What a helical binder needs to hold a Clostridium DUF2004 protein

The target is a DUF2004 domain-containing protein from Clostridium, and the sequence used here may be one domain of a larger protein. The binder is a minibinder of 72 residues. What each swap does to binding is inferred from modelled structures, and no experiment has yet tested it.

The target's sequence is: MKKDMILSVLEAEGLSEFDEIEYKKDFLVVDSYYVFDKAEIEAAISFANDNYKAEKDDTWYEEYYFPYLYDIAGDNIQEVLEELSEDEGVNAQLTICEMDIRSSDRCELLIVVSNNDFDMDKVLEDIEK

The binder begins as: QLDPETEARLYRAVGNEDLFIELMHQFRREASASFAADPESAPERARLQKRFVDEILRFGRRARRELRRERA

The two are predicted to dock like this:
């Protein structure tokens, strides 16, 4: 598995601040940030305002703004992971970490790539230890 | 999935982020106007509008990365 090439592809697609987590041989486990551009933020704001007419509060963020951004980040990176899987013959999955109002212009992703099949829930459970 | 005329307009704005955002909002408002014309199909058109905005955002992100690469 070509870890440096995989990280370079992810960086080219907009991920940054990679933190590799040790796991098992033949695994790449990285924590990273998807930093939204201004257009993506403005689209999420417009979506939230269109669907929630009350004051901008926790509900505005948690039910409308953040889920919109999760869809953007998830869809974009999932497409990259599918191409990597086809091109390199690997298995790749992501999970999106919950966003925080204090860092509302970016979301944290955990990405797992392996030559082997794996259960994402199992990997997440193992890493917490 | 964007038509060539839409892509050309967006591409001309990609180096000016504020102009790109204004175009995105213009396209978004134009799509919303069609919902008022036929309320019965509004949920389906809302899904299509979101997909259309998603394609605009994807196009803009790729084009801006290319511009940054050229300037580096």

The site on the target is mostly helical. One stretch runs from Lys38 through Ala39, Glu40, Glu42, Ala43, Ser46 and Phe47 to Asp50, with Asp37 in the loop just before it. Around it lie Ala12 and Glu13, Tyr34 on a strand, and a second helical patch with Tyr68, Ile72, Asn76 and Glu79. Small greasy spots sit among many negative charges. The binder meets this surface with its helices 2 and 3. In helix 2, Ile21 and Met24 lie against the target's main helix, while Asp18 pairs with Lys38 and Arg28 with Asp50. In helix 3, Leu57 covers Ala39 and Ala43, and a series of arginines faces the target's acids. This starting design is the first reference, and each design below is compared with the reference of its moment.

Up, down, or flat: binding after I21V + R28K + K50Y? Down, and by a large margin, in the prediction. In the reference, Ile21 rests against the target's Lys38, Ala39 and Glu42, Arg28 forms a salt bridge with Asp50, and Lys50 lies on Tyr68 while pairing with Asp71. With all three swaps the model can't settle on a trustworthy placement, so there are no new contacts to read. The contacts leave the cause open, and no single swap can be blamed. The reference stays.

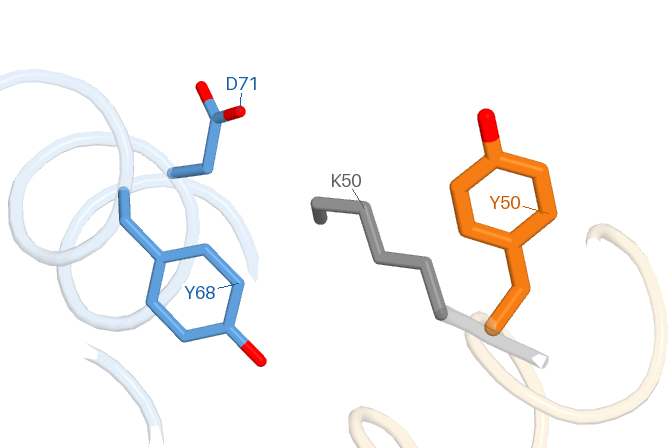
K50Y laid onto the earlier design's pose, with the old side chain in gray, the new one in orange and the target's Tyr68 and Asp71 in blue. Throughout, dashed lines are the polar contacts of just the one model drawn; the text follows the consensus of the predictions, so the two can differ.

Would you expect R28K + S32E + E40I to loosen this binder's hold on the target? No, the prediction is that it tightens it. Lys28 keeps the salt bridge with the target's Asp50 and adds a hydrogen bond to Ser46. Glu32, which replaces a serine without steady contacts, ends up near Asp50, where two negative charges should be no help. Position 40 is in a loop and touches nothing before or after. A likely part of the reason is that lysine keeps the positive charge Asp50 calls for, though the three swaps can't be separated. All three carry forward into the new reference.

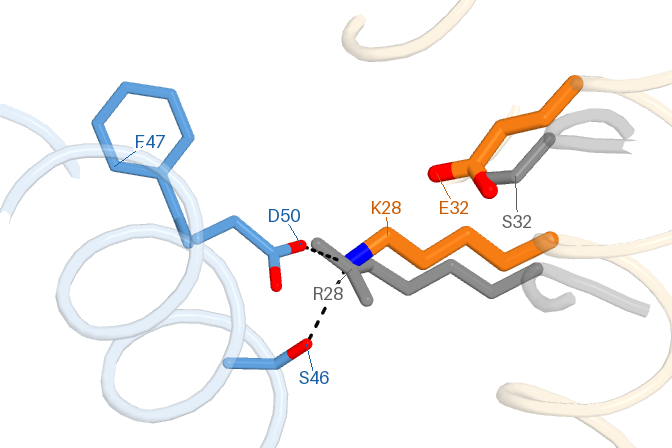
R28K and S32E beside the target's Ser46, Phe47 and Asp50.

Would R12N + I21V + K50Y be a step backward for this binder? No, more like standing still, as far as the model can tell. Residue 12, on helix 1, has no steady contact either way, and Val21 covers the same Lys38, Ala39 and Glu42 as the isoleucine did. The real change is at position 50. The lysine's salt bridge with the target's Asp71 goes, and Tyr50 instead reaches Ser46 and Asp50 with hydrogen bonds and lies against Phe47 and Tyr68. An aromatic ring with a polar end suits that mixed patch, so gain and loss may roughly cancel. The reference is unchanged.

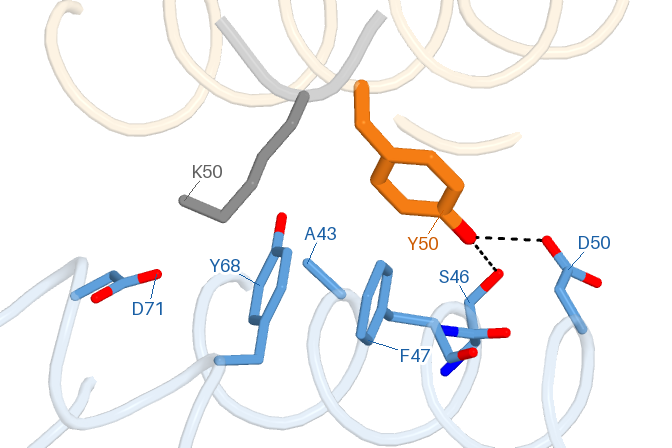
K50Y among the target's Ala43, Ser46, Phe47, Asp50, Tyr68 and Asp71.

Up, down, or flat: binding after R61L + R64L + R65Y? Down, with a large predicted loss. In the reference, Arg61 bonds to the target's Tyr34 and pairs with Glu40, Arg64 pairs with Asp37, and Arg65 lies along Ala12 and Glu13. The altered design gives no pose worth trusting, so its contacts can't be described. Still, three positive charges vanish at once from a neighborhood rich in acids, which probably contributes. Which one matters most is not shown. The reference stays.

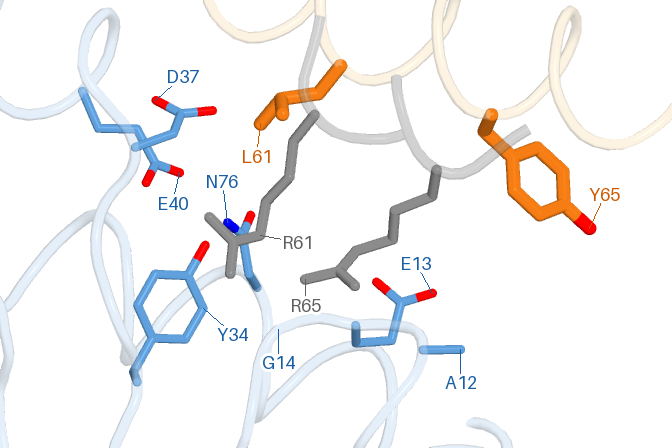
R61L and R65Y near the target's Ala12, Glu13, Gly14, Tyr34, Asp37, Glu40 and Asn76.

Would you expect Q49S to loosen this binder's hold on the target? No, the predicted hold is unchanged. Residue 49 is on helix 3 but has no steady contact with the target as glutamine, and none as serine. The only difference is that neighboring Lys50 no longer lies against Asp71. A swap between two uncharged polar residues away from the contacts has little to act on. The reference stays.

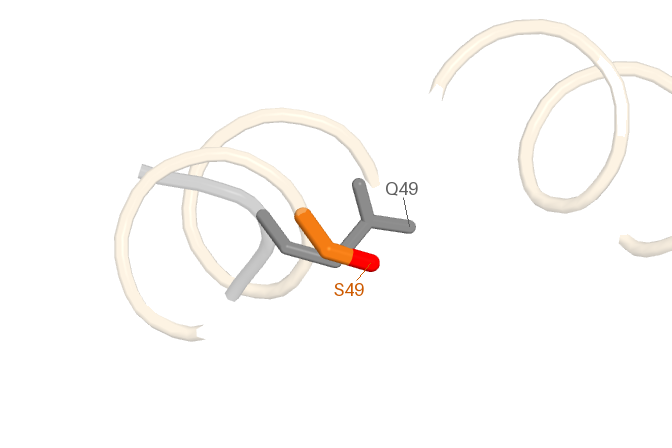
Q49S, with no target residue close enough to be drawn.

Would I21H + K50H + R58H be a step backward for this binder? Yes, predicted binding worsens, and severely. Before the change, Ile21 covers Lys38, Ala39 and Glu42 on the target, Lys50 pairs with Asp71, and Arg58 holds Asn76 and Glu79. With three histidines, the model finds no dependable arrangement. Histidine is more polar than isoleucine and less reliably charged than lysine or arginine, so it may serve all three places poorly, but the swaps arrive together and can't be ranked. The reference stays.

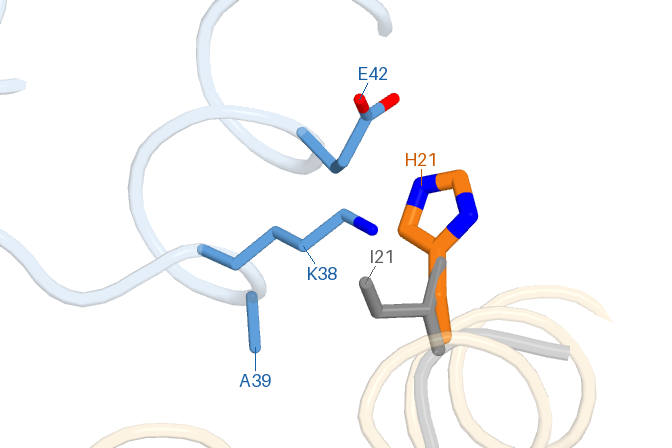
I21H laid onto the earlier design's pose, with the target's Lys38, Ala39 and Glu42.

Up, down, or flat: binding after T6V? Flat, according to the model. Residue 6 is on helix 1, away from the target, and neither threonine nor valine makes a steady contact. Arg58 loses its hydrogen bond to the target's Asn76, but the prediction hardly registers it. The two side chains are similar in size, and nothing on the target is there to notice the lost polarity. The reference stays.

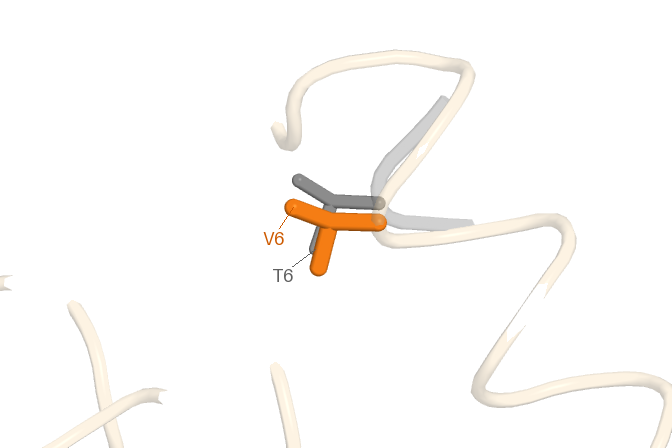
T6V, with no target residue close enough to be drawn.

Would you expect I21V, this time alone, to loosen this binder's hold on the target? No, it tightens it, by prediction. Val21 lies on the same three target residues as Ile21: Lys38, Ala39 and Glu42. Around it, Met24 and His25 now also rest against Glu42, while Lys50 gives up its contact with Asp71. Perhaps the slightly smaller side chain lets its neighbors settle closer while staying greasy enough for Ala39. As the only swap, it owns the gain. Val21 joins the reference.

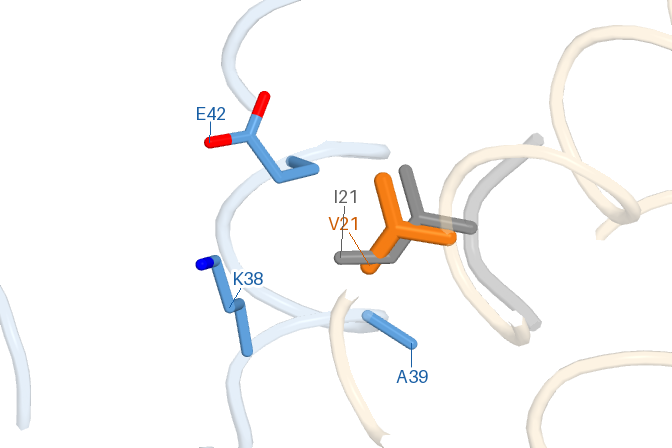
I21V against the target's Lys38, Ala39 and Glu42.

Would E17Y + D54E + R61K be a step backward for this binder? Yes, binding is predicted to worsen. Tyr17 does well on paper, covering Asp37 as well as the Lys38 that Glu17 already touched. Glu54, however, sits near the target's Asp71 and Asp75, negative facing negative. Lys61 keeps the salt bridge with Glu40 and adds one with Asp37, but loses the arginine's hold on Tyr34. The crowded negative charges and the loss at Tyr34 are both plausible causes, and the design doesn't separate them. The reference stays.

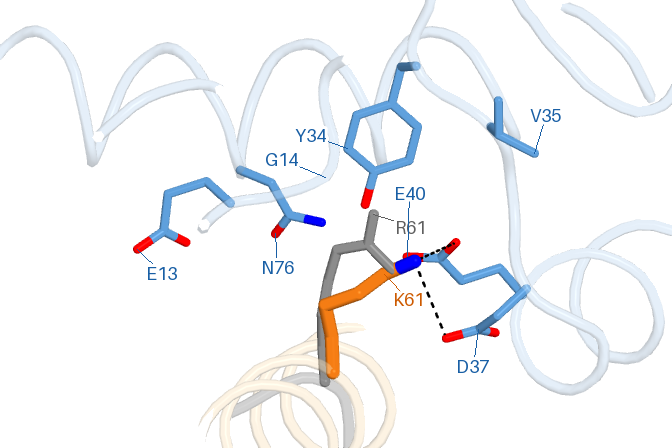
R61K near the target's Glu13, Gly14, Tyr34, Val35, Asp37, Glu40 and Asn76.

Up, down, or flat: binding after V21E? Down, and the predicted drop is large. Glu21 still lies along the target's Lys38 and Glu42 but leaves Ala39 uncovered. It also puts a negative charge beside Glu42, which is negative too. Elsewhere, Lys28 loses its salt bridge with Asp50. The likely reason is that a charged side chain replaces a greasy one and is repelled by Glu42. With a single swap, the loss belongs to it. The reference keeps Val21.

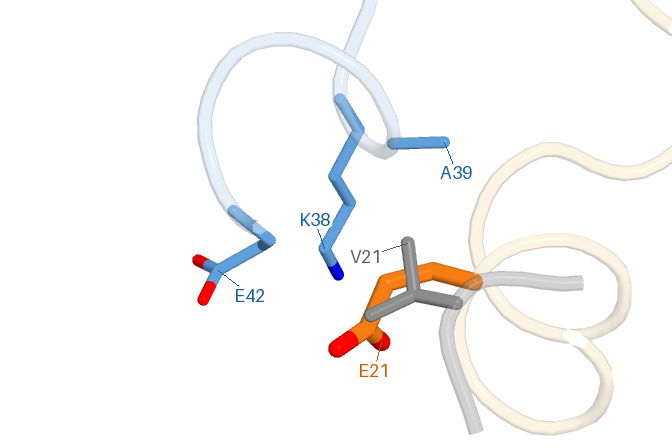
V21E against the target's Lys38, Ala39 and Glu42.

Would you expect K28H + R58Q + R68W to loosen this binder's hold on the target? Yes, the model expects it to loosen. Lys28's hydrogen bond to Ser46 and salt bridge with Asp50 both disappear, and His28 finds no steady partner. Position 58 has only faint contact with the target's Asn76 and Glu79, as arginine or as glutamine. Trp68 loses the light touch Arg68 had on Ala12. The missing charge pair with Asp50 is the clearest loss, though three swaps share the result. The reference stays.

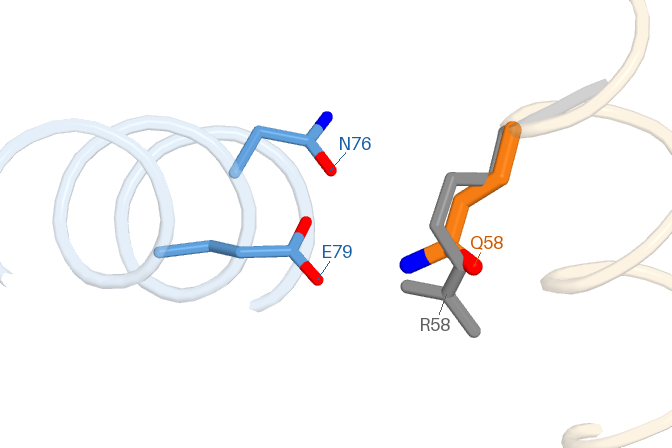
R58Q beside the target's Asn76 and Glu79.

Would D18E + D54S + R64F be a step backward for this binder? No, more like standing still in the prediction. Glu18 keeps the salt bridge with the target's Lys38, as expected when one acid replaces another. Ser54 gives up only a slight contact with Tyr68. Phe64 loses the arginine's salt bridge with Asp37 and gains nothing steady, yet the total hardly moves. The contacts don't explain why that loss costs so little here. The reference stays.

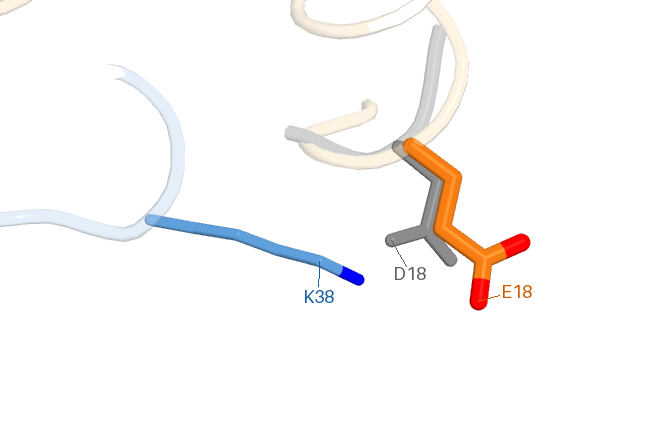
D18E facing the target's Lys38.

Up, down, or flat: binding after R69H? Flat, as predicted. Residue 69 is near the end of helix 3, and neither the arginine nor the histidine makes a steady contact with the target. Without a partner, the change in charge and shape probably has little to act on. The reference stays.

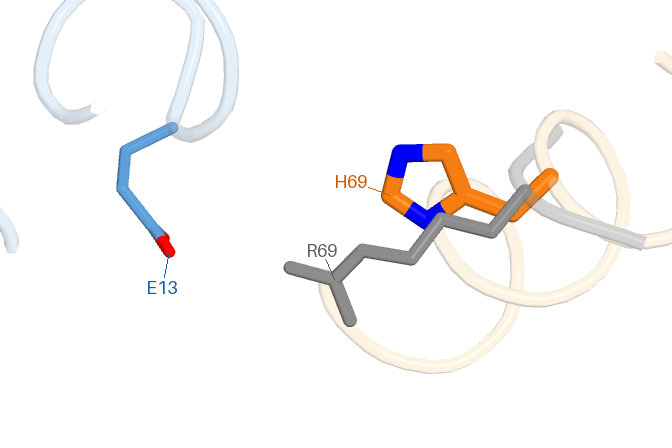
R69H, with the target's Glu13.

Would you expect D54T + L57Y + R68K to loosen this binder's hold on the target? Yes, it loosens greatly in the prediction. Leu57 is the busiest of the three, lying against the target's Ala39, Glu40, Ala43 and Ile72, while Asp54 and Arg68 make only light contact with Tyr68 and Ala12. The new design has no reliable pose, so its contacts are unknown. A larger, more polar tyrosine may not fit where a leucine nestles among small residues, but that remains a guess with three swaps in play. The reference stays.

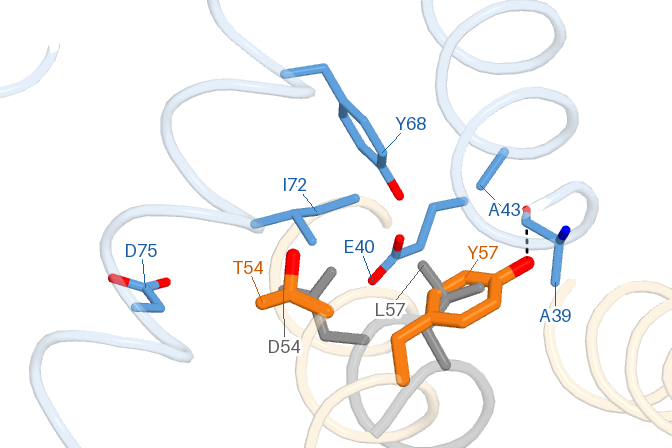
L57Y and D54T near the target's Ala39, Glu40, Ala43, Tyr68, Ile72 and Asp75.

Would D18K + V21A + K50R be a step backward for this binder? Yes, predicted binding worsens. Lys18 now faces the target's Lys38, positive against positive, where an aspartate had made a salt bridge. Ala21 still reaches Lys38 and Ala39 but is too short to cover Glu42. Arg50 does add a salt bridge with Asp71, which evidently doesn't rescue the design. The lost charge pair and the thinner greasy cover are both likely costs, in unknown shares. The reference stays.

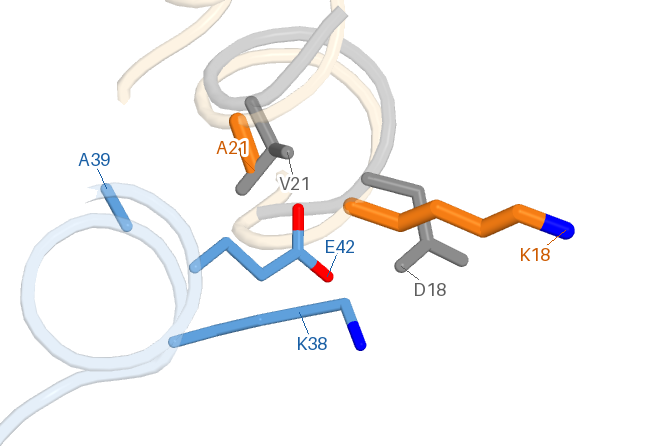
V21A and D18K with the target's Lys38, Ala39 and Glu42.

Up, down, or flat: binding after H25N + E32S + R64I? Down, in the model's estimate. Asn25 is smaller than the histidine and keeps only a trace of its contact with the target's Glu42. Ser32 removes a negative charge from near Asp50, which ought to be harmless or better. Ile64 gives up the salt bridge with Asp37. The thinner cover at Glu42 and the lost charge pair may both count, but the swaps can't be told apart. The reference stays.

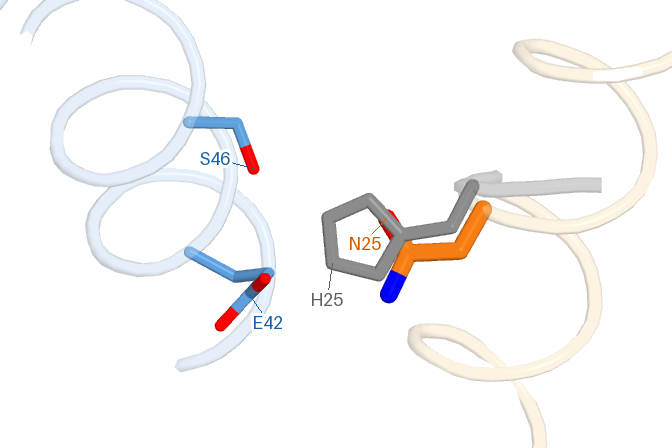
H25N near the target's Glu42 and Ser46.

Would you expect H25M + A46R + Q49S to loosen this binder's hold on the target? No, it is predicted to tighten it. Met25 covers the target's Glu42, as the histidine did, and extends to Ser46. Arg46 replaces an alanine that touched nothing; it now lies against Asp50 and Asn51 and hydrogen-bonds to Asn51. Ser49 makes only slight contact with Asp50. On the other side, Arg61 gives up its salt bridge with Glu40. A long, flexible methionine and a positive charge near Asp50 both suit this surface, though the credit is shared. All three swaps carry forward.

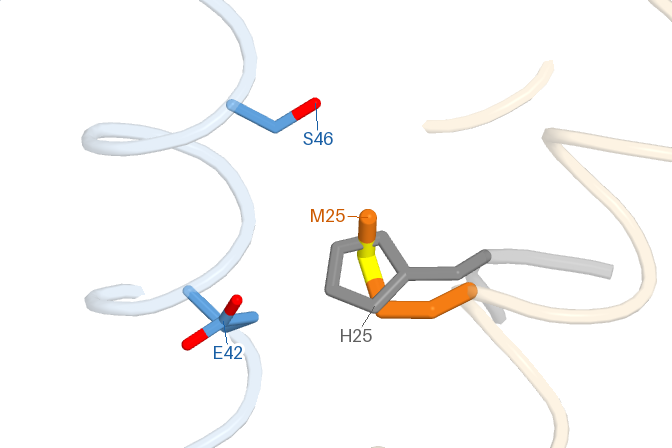
H25M over the target's Glu42 and Ser46.

That last design is the best of all, and it is predicted to bind far better than the starting one. It carries I21V + H25M + R28K + S32E + E40I + A46R + Q49S.

The final sequence is: QLDPETEARLYRAVGNEDLFVELMMQFKREAEASFAADPISAPERRRLSKRFVDEILRFGRRARRELRRERA

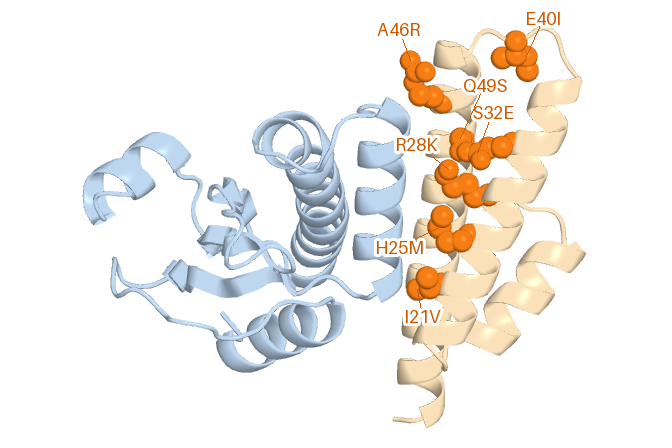
The whole final complex, with the target in pale blue, the binder in pale orange and the side chains that differ from the start as orange spheres.

So what does this target want from a binder? The predictions favor a greasy strip on helix 2, framed by charges that answer the target's own. Position 21 gives the firmest lesson, since two swaps were tried there alone: valine is favored over isoleucine, and glutamate is strongly disfavored beside Glu42. Near it, Met24 and Leu57 cover Ala39 and Ala43, and a methionine at position 25 appears in the best design, though it came with company.

Charge needs matching one place at a time. Lys38 suits an acid at position 18, where aspartate and glutamate both pair with it and lysine appears only in a weaker design. Asp50 suits a lysine at position 28, and probably an arginine at 46. On helix 3, Arg61 and Arg65 face Tyr34 and Glu13, and designs that replace them do worse, always with other swaps present. Position 64 is less clear: losing its arginine accompanies results from flat to far worse. Position 50 accepts lysine or tyrosine in at least some settings.

What the predictions advise against is a negative charge near Glu42, a positive one facing Lys38, and stripping several arginines from helix 3 at once. Swaps at positions 6, 49 and 69, tried alone away from steady contacts, change little, so effort is better spent where the binder meets the target.